Student: The target is a SpoIIAA-like protein from Marinilabilia, possibly just one domain of it.

Target sequence: MSVLHDQVGFLPATKECLASVDFNWRSGAVVGTFKGKVTVDDILSFWDDLMRGGDLPAETKGVLLDFSNAKLSFKASAYLRIVDYFVENISFVRRFKIGVVANTPHNIVVLMLIARENYMYELRPFTTKRACLVWIKG

Starting binder, 73 residues: NEEEELKELLRRLFRQANKWIRAQKRQARDDDDSSTETAVERAQQRIERFLDELIRLAPDLAEDDFDDDDDDD

The predicted pose of the binder on its target:
């Protein structure tokens, strides 16, 4: 039983592509920091884990996915799989502002494609975690 | 000559994405500079127009162009 290095019980566990998961209490944000090659399945798995985890705090306003040290390694058409997932799980996803942090032109273009399909959910790209947390806090 | 149109569109798109990134970084340092706010907005609008054209020109092109990002193989 791992107690000291686990996050709080409602957060996804760390993985090969996921360097850390934290909760920012000031902004009410789940903060997932990704690393290395990140596939569509990695992103969907993160959301699956978040959905199946324990009850999120009532303070939770958003989810921040930080790709600053990661590369979104998937075909551009695969962004539709993420859009479809969000729509299929909209009752959970619409609870949050979804912030994505990226600093390469490739990652930004992919994330902006996802953001364009946002009439049911709220997703926005940023270049810094700080700006994203400010936006989530509102 | 759709292939050449697509390549040029992708070039322009990535150029604007780099401008957006640089403007965003400047805005994060100088949060009260209206010229950086305008630069972020202009780059965002151009990206959105180019994304419209990308989807129109080749709706299934996205399968390959991001896979060819280089060297991670």
């Amino acid at each position: 039983m791992s107690v000291l290095h686990d996050q709080v019980g409602f957060l996804p566990a760390t993985k090969e592509c996921l360097a850390s998961v934290d909760f920012n209490w000031r902004s009410g944000a789940v903060v997932g920091t990704f690393k290395g090659k990140v596939t569509v399945d990695d992103i969907l798995s993160f959301w699956d884990d978040l959905m199946r985890g324990g009850d999120l705090p009532a303070e939770t306003k958003g989810v921040l996915l930080d790709f600053s040290n990661a590369k979104l390694s998937f075909k551009a058409s695969a962004y539709l799989r993420i859009v479809d997932y969000f729509v299929e799980n909209i009752s959970f996803v619409r609870r949050f502002k979804i912030g994505v942090v990226a600093n390469t032109p490739h990652n930004i273009v992919v994330l902006m494609l996802i953001a364009r399909e946002n009439y049911m959910y709220e997703l926005r790209p940023f270049t810094t975690k700080r700006a994203c947390l400010v936006w989530i806090k509102g | 000559n759709e292939e050449e149109e697509l390549k040029e569109l992708l070039r322009r798109l990535f150029r604007q994405a780099n401008k957006w990134i640089r403007a965003q970084k400047r805005q994060a340092r100088d949060d009260d500079d209206s010229s950086t706010e305008t630069a972020v907005e202009r780059a965002q609008q151009r990206i959105e127009r180019f994304l419209d054209e990308l989807i129109r020109l080749a709706p299934d092109l996205a399968e390959d162009d991001f896979d060819d990002d280089d060297d991670d193989d």

How does this minibinder sit?

Tutor: Its first helix lays Leu13, Phe14, Ala17, Asn18, Trp20 and Ile21 against the target around Pro105, Ile108 and Val109. Its second helix covers target Met112 and Leu113, with binder Asp52 forming a salt bridge to Arg116. In the following loop, Phe66 nestles among target Ala76, His106, Val109, Val110 and Leu113. All structures here, and all verdicts on whether binding rises, falls or holds, are computed rather than measured.

Student: With that as our template, what does W20F do?

Tutor: Predicted affinity decreases. In the first helix, Trp20 spans target Ile108, Met112, Pro125, Phe126 and Thr127. The mutant has no reliable pose, but a smaller ring probably cannot cover that broad patch.

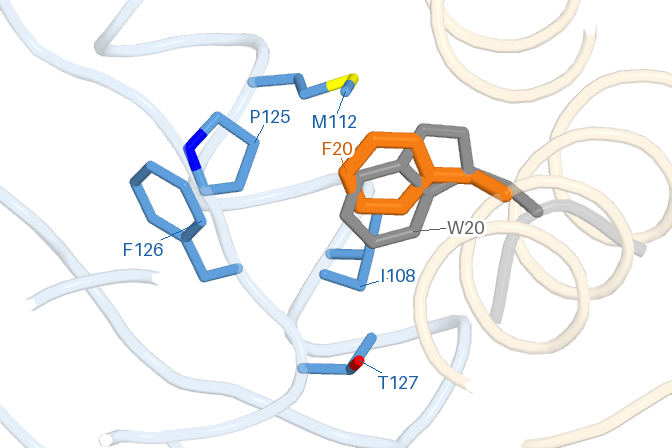
W20F beside target Ile108, Met112, Pro125, Phe126 and Thr127, with the old side chain gray, the new one orange and target residues blue. Only one of the repeated predictions is pictured each time, with dashes for its possible hydrogen bonds; the text follows the consensus of the predictions, so the two can differ.

Student: And A62E, in the loop?

Tutor: Predicted binding is essentially unchanged. Ala62 only grazes target Ala76, and glutamate finds no lasting partner, so little seems at stake. The template stays.

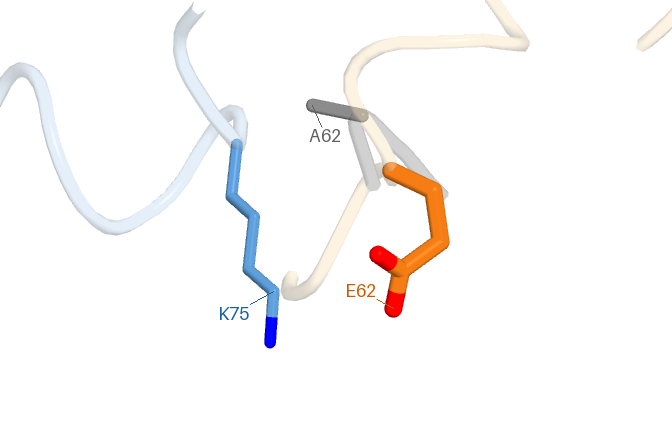
A62E near target Lys75, with the old binder overlaid on the new pose.

Student: What about A28L/D52L/F66N?

Tutor: It is predicted to bind far worse, and cannot be placed with confidence. Ala28 hardly reaches target Thr128, but leucine at 52 cannot pair with Arg116, and asparagine at 66 puts a small polar group where a ring filled a greasy pocket. Either loss could matter.

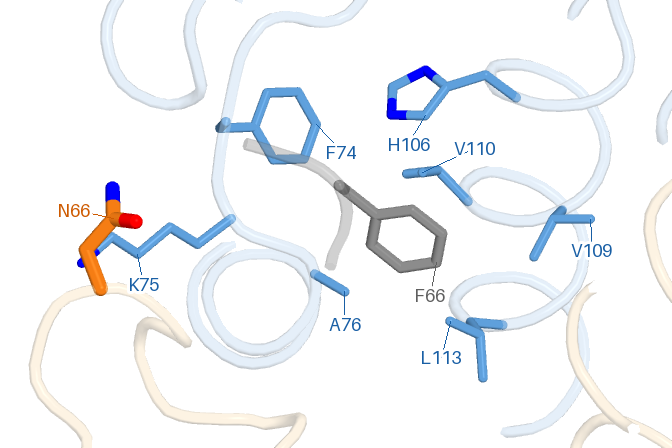
F66N amid target Ala76, His106, Val109, Val110 and Leu113, with the mutant overlaid on the earlier pose.

Student: How does Q24L fare?

Tutor: The calculation strongly disfavors it. Gln24, in the first helix, rests on target Thr127. There is no trustworthy pose with leucine, though I suspect this spot wants a polar partner.

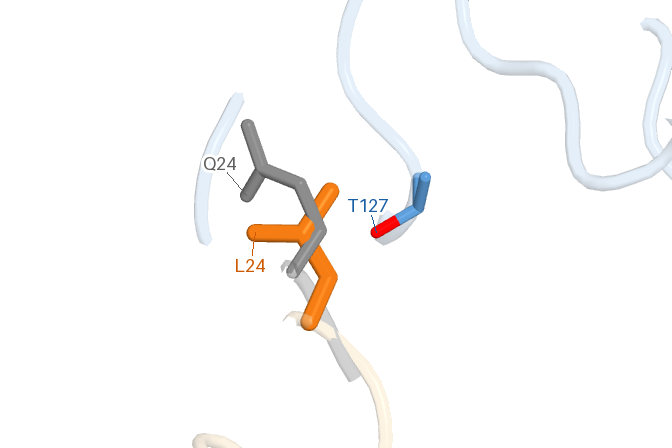
Q24L beside target Thr127.

Student: And L13Y/D64H/D72N?

Tutor: Predicted affinity drops sharply, leaving the pose uncertain. Leu13 lay against target Val109, Asp64 formed a salt bridge with Lys75, and Asp72 had no regular contact. Tyrosine may be too bulky at 13, but its effect cannot be separated from the others.

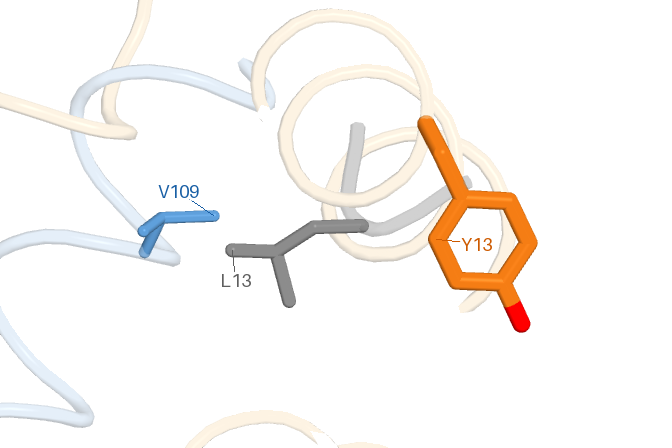
L13Y beside target Val109, with the mutant overlaid on the earlier pose.

Student: What happens with D64V?

Tutor: The modelled interaction gets stronger. This loop position trades its salt bridge to target Lys75 for packing on Ala76, and binder Leu61 now meets Ala76 too. Nonpolar contact may be worth more here than a charge pair competing with water. This becomes the template.

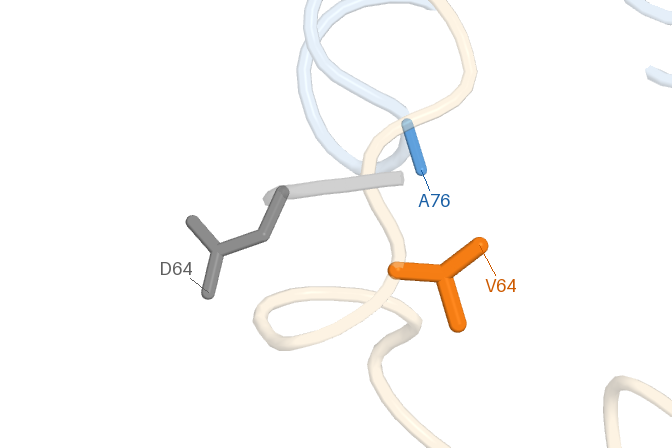
D64V beside target Ala76, with the old binder overlaid on the new pose.

Student: And Q24D?

Tutor: Predicted affinity increases. Where glutamine simply leaned on target Thr127, aspartate also hydrogen-bonds to its backbone and side chain. A short acceptor seems to suit this target loop, and leucine could offer no such bonds. Asp24 joins Val64 in the template.

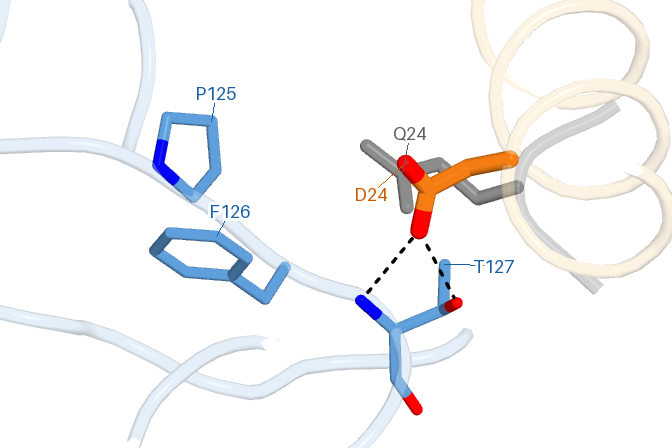
Q24D near target Pro125, Phe126 and Thr127.

Student: What does L13I do?

Tutor: The predicted effect is strongly negative. Isoleucine still touches target Val109, but elsewhere binder Trp20 loses Phe126, Lys25 loses Thr127, and Gln44 loses Met112. Branching next to the backbone may alter how the first helix sits.

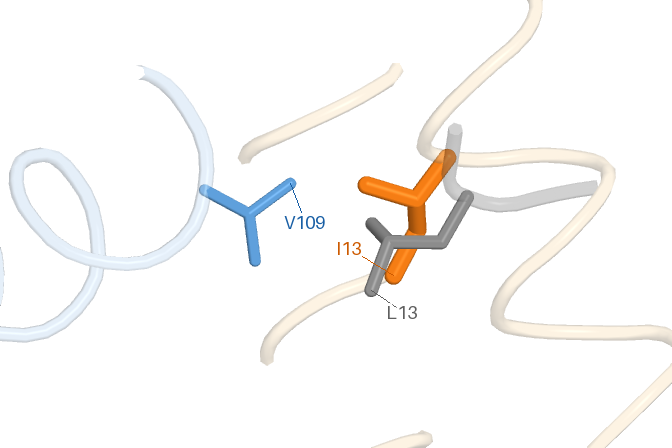
L13I against target Val109.

Student: How about E48N, in the second helix?

Tutor: The calculation sees little difference. Glutamate and asparagine both just brush target Arg116 in this setting, so the charge appears dispensable. The template keeps Glu48.

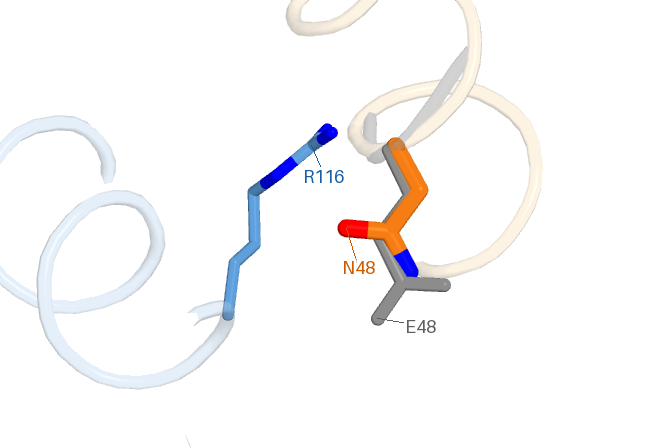
E48N near target Arg116.

Student: And I47T/L51A/L61F?

Tutor: The modelled interaction gets much weaker, with no dependable pose. Ile47 and Leu51 covered target Met112, and Leu51 also reached Leu113 and Arg116, so shrinking both probably strips away hydrophobic contact. Phenylalanine might also fit poorly where Leu61 met target Ala76, Ser77 and Tyr79.

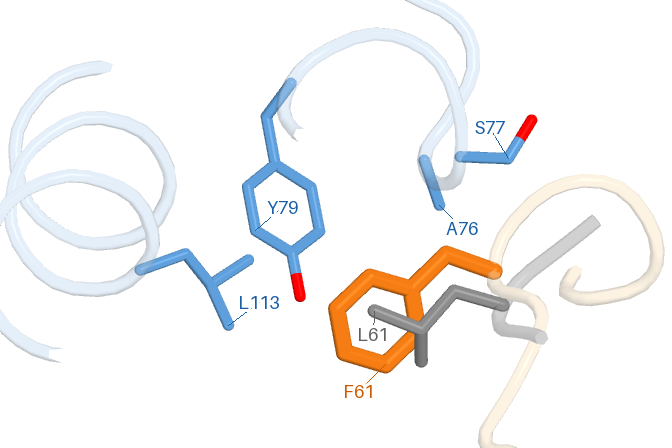
L61F among target Ala76, Ser77, Tyr79 and Leu113, with the mutant overlaid on the earlier pose.

Student: What of F14M/A17R/N18M?

Tutor: Predicted binding is far worse, and the model cannot settle on a placement. The original residues all face target Pro105 from the first helix, with Phe14 also touching His106 and Val109. A long, charged arginine in alanine's small space is a plausible cause, though untested alone.

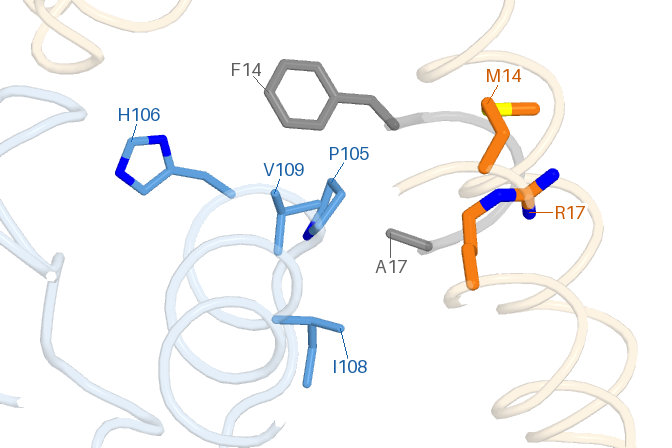
A17R and F14M near target Pro105, His106, Ile108 and Val109, with the mutant overlaid on the earlier pose.

Student: And E48N/F50Y/L51F?

Tutor: That combination is favored by the calculation. Phe51 keeps leucine's contacts with target Met112, Leu113 and Arg116 and extends to Val109. Asn48 still only skims Arg116, and position 50 has no steady target contact either way. Fuller coverage by the ring is a reasonable explanation, but L51F is not isolated. All three enter the template.

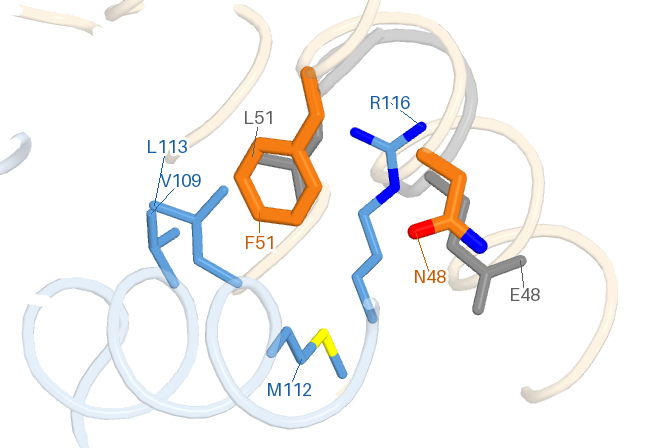
L51F and E48N facing target Val109, Met112, Leu113 and Arg116.

Student: What does W20F do on this template?

Tutor: It is predicted to bind worse. Phenylalanine holds target Ile108 and Met112 but loses Pro125, Phe126 and Thr127. That supports the idea that tryptophan's larger ring bridges the target's helix and the nearby strand.

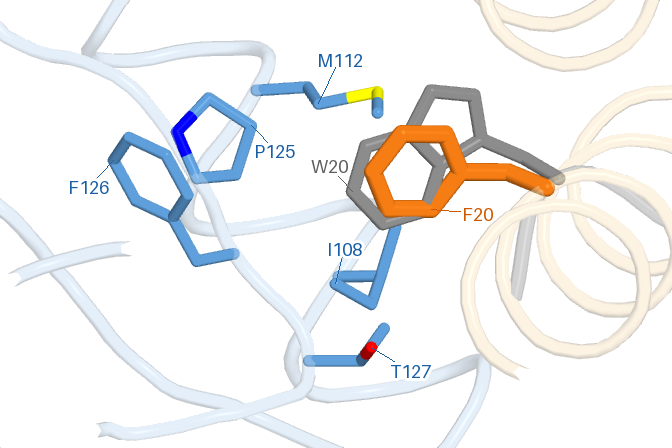
W20F with target Ile108, Met112, Pro125, Phe126 and Thr127.

Student: And K25R/D60E/L61R?

Tutor: The predicted effect is negative. Arg25 touches target Thr127 as lysine did, while Glu60 gives up faint contacts with Ser77 and Leu80. Arg61 loses leucine's packing on Ala76, Ser77, Tyr79 and Leu113. That looks like the main cost, as a charged group suits this largely nonpolar patch poorly.

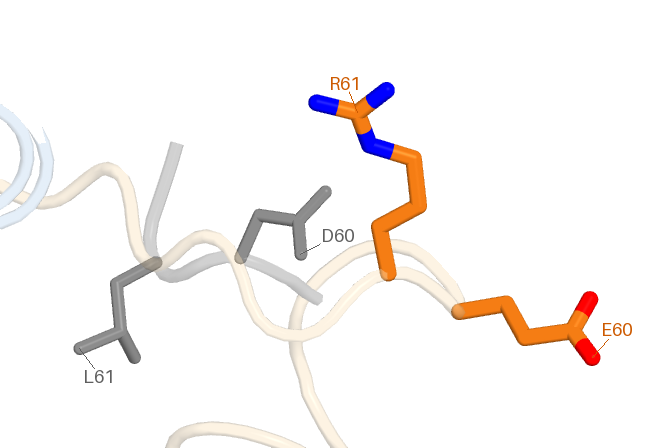
L61R and D60E, with the old binder overlaid on the new pose and no target residue close enough to draw.

Student: How does F51Y fare?

Tutor: Predicted affinity decreases greatly. The pose shifts, with tyrosine hydrogen-bonding to the backbone of target Ala76 and packing on Ala76, Tyr79 and Leu113. It leaves Val109, Met112 and Arg116, while binder Leu61 loses Ser77, Tyr79 and Leu113. Accommodating the hydroxyl apparently costs more than its bond returns.

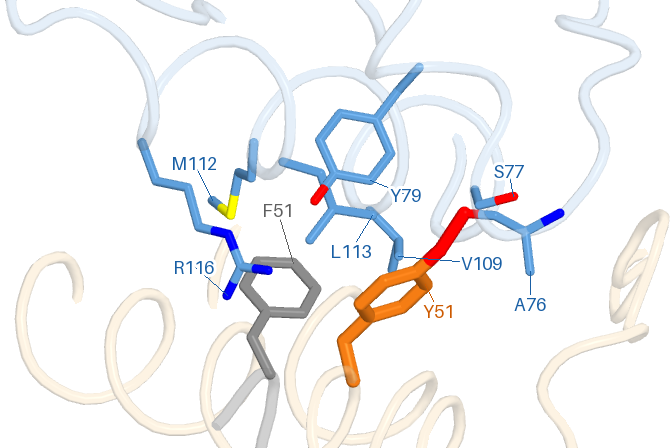
F51Y among target Ala76, Tyr79, Val109, Met112, Leu113 and Arg116.

Student: And F51W/D60L/L61I?

Tutor: This mutant is heavily disfavored by the calculation. Trp51 retains only target Leu113, neither Leu60 nor Ile61 keeps a steady contact, and binder Val64 comes off Ala76. Tryptophan may be too large here, although the loop mutations could share the blame.

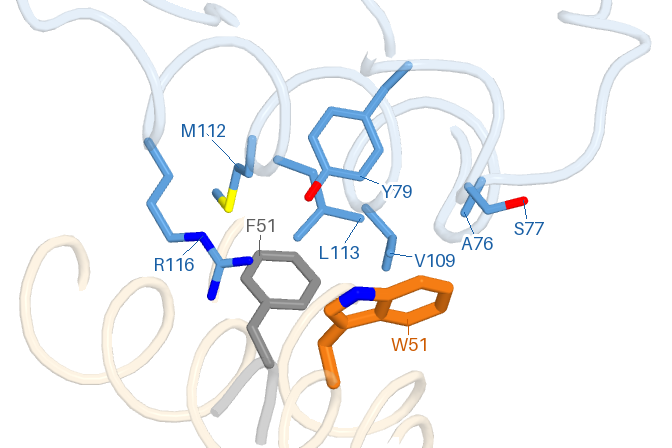
F51W near target Ala76, Tyr79, Val109, Met112, Leu113 and Arg116.

Student: What about T36A/Q44T/A62E?

Tutor: It is predicted to bind better and becomes the template. In the second helix, position 36 stays clear of the target, and Thr44 touches target Met112 less than glutamine did. Glu62, like alanine, only grazes Ser77. Binder Asn48 gains a hydrogen bond to Arg116, which may help, but the mutated residues' own contacts do not explain the gain.

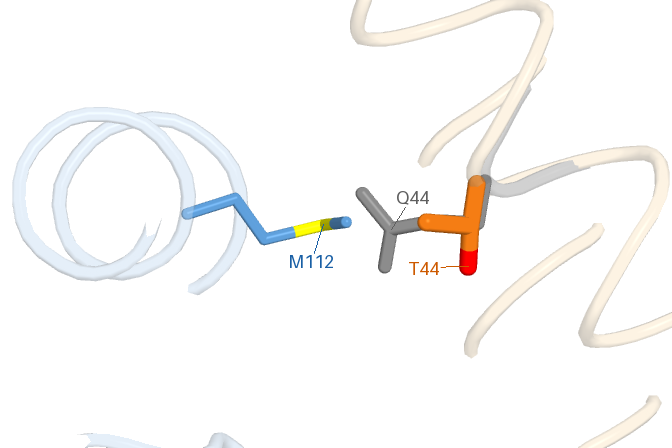
Q44T beside target Met112.

Student: Which design comes out best overall?

Tutor: That last one, Q24D/T36A/Q44T/E48N/F50Y/L51F/A62E/D64V relative to the start. It is predicted to bind far better than the starting design, with a confidently modelled interface.

Final sequence: NEEEELKELLRRLFRQANKWIRADKRQARDDDDSSAETAVERATQRINRYFDELIRLAPDLEEVDFDDDDDDD

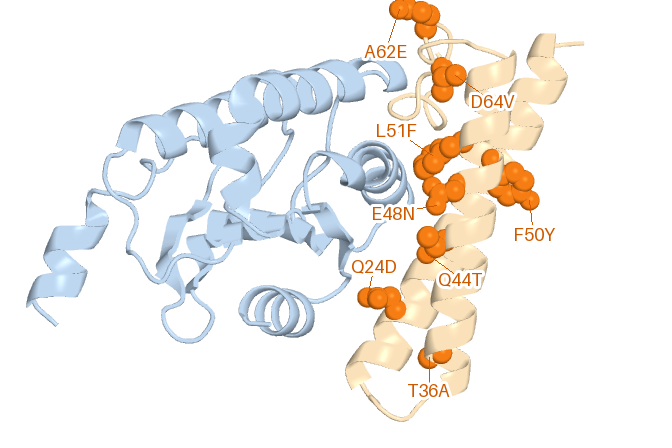
The whole final complex, with the target pale blue, the binder pale orange and side chains that differ from the start as orange spheres.

Student: So what does this target want from a binder?

Tutor: The predictions favor well-fitted hydrophobic cover over the target helix from Pro105 to Leu113. That means tryptophan at binder position 20, reaching across to Pro125 and Phe126, leucine at 13 against Val109, and phenylalanine at 51 over Met112 and Leu113. In the binder's loop, they favor valine at 64 beside target Ala76, with Leu61 and Phe66 retained. Phe14, Ala17, Ile21 and Ile47 complete the face, though these, like Leu61 and Phe66, are never tested singly.

At the edges, the favored design is polar: Asp24 hydrogen-bonds to target Thr127, while Asn48 and Asp52 engage Arg116. The predictions argue against a smaller ring at 20, isoleucine at 13, leucine at 24 and tyrosine at 51. On evidence from combined mutants only, they also discourage alanine or tryptophan at 51, charge at 17 or 61, and a small polar residue at 66.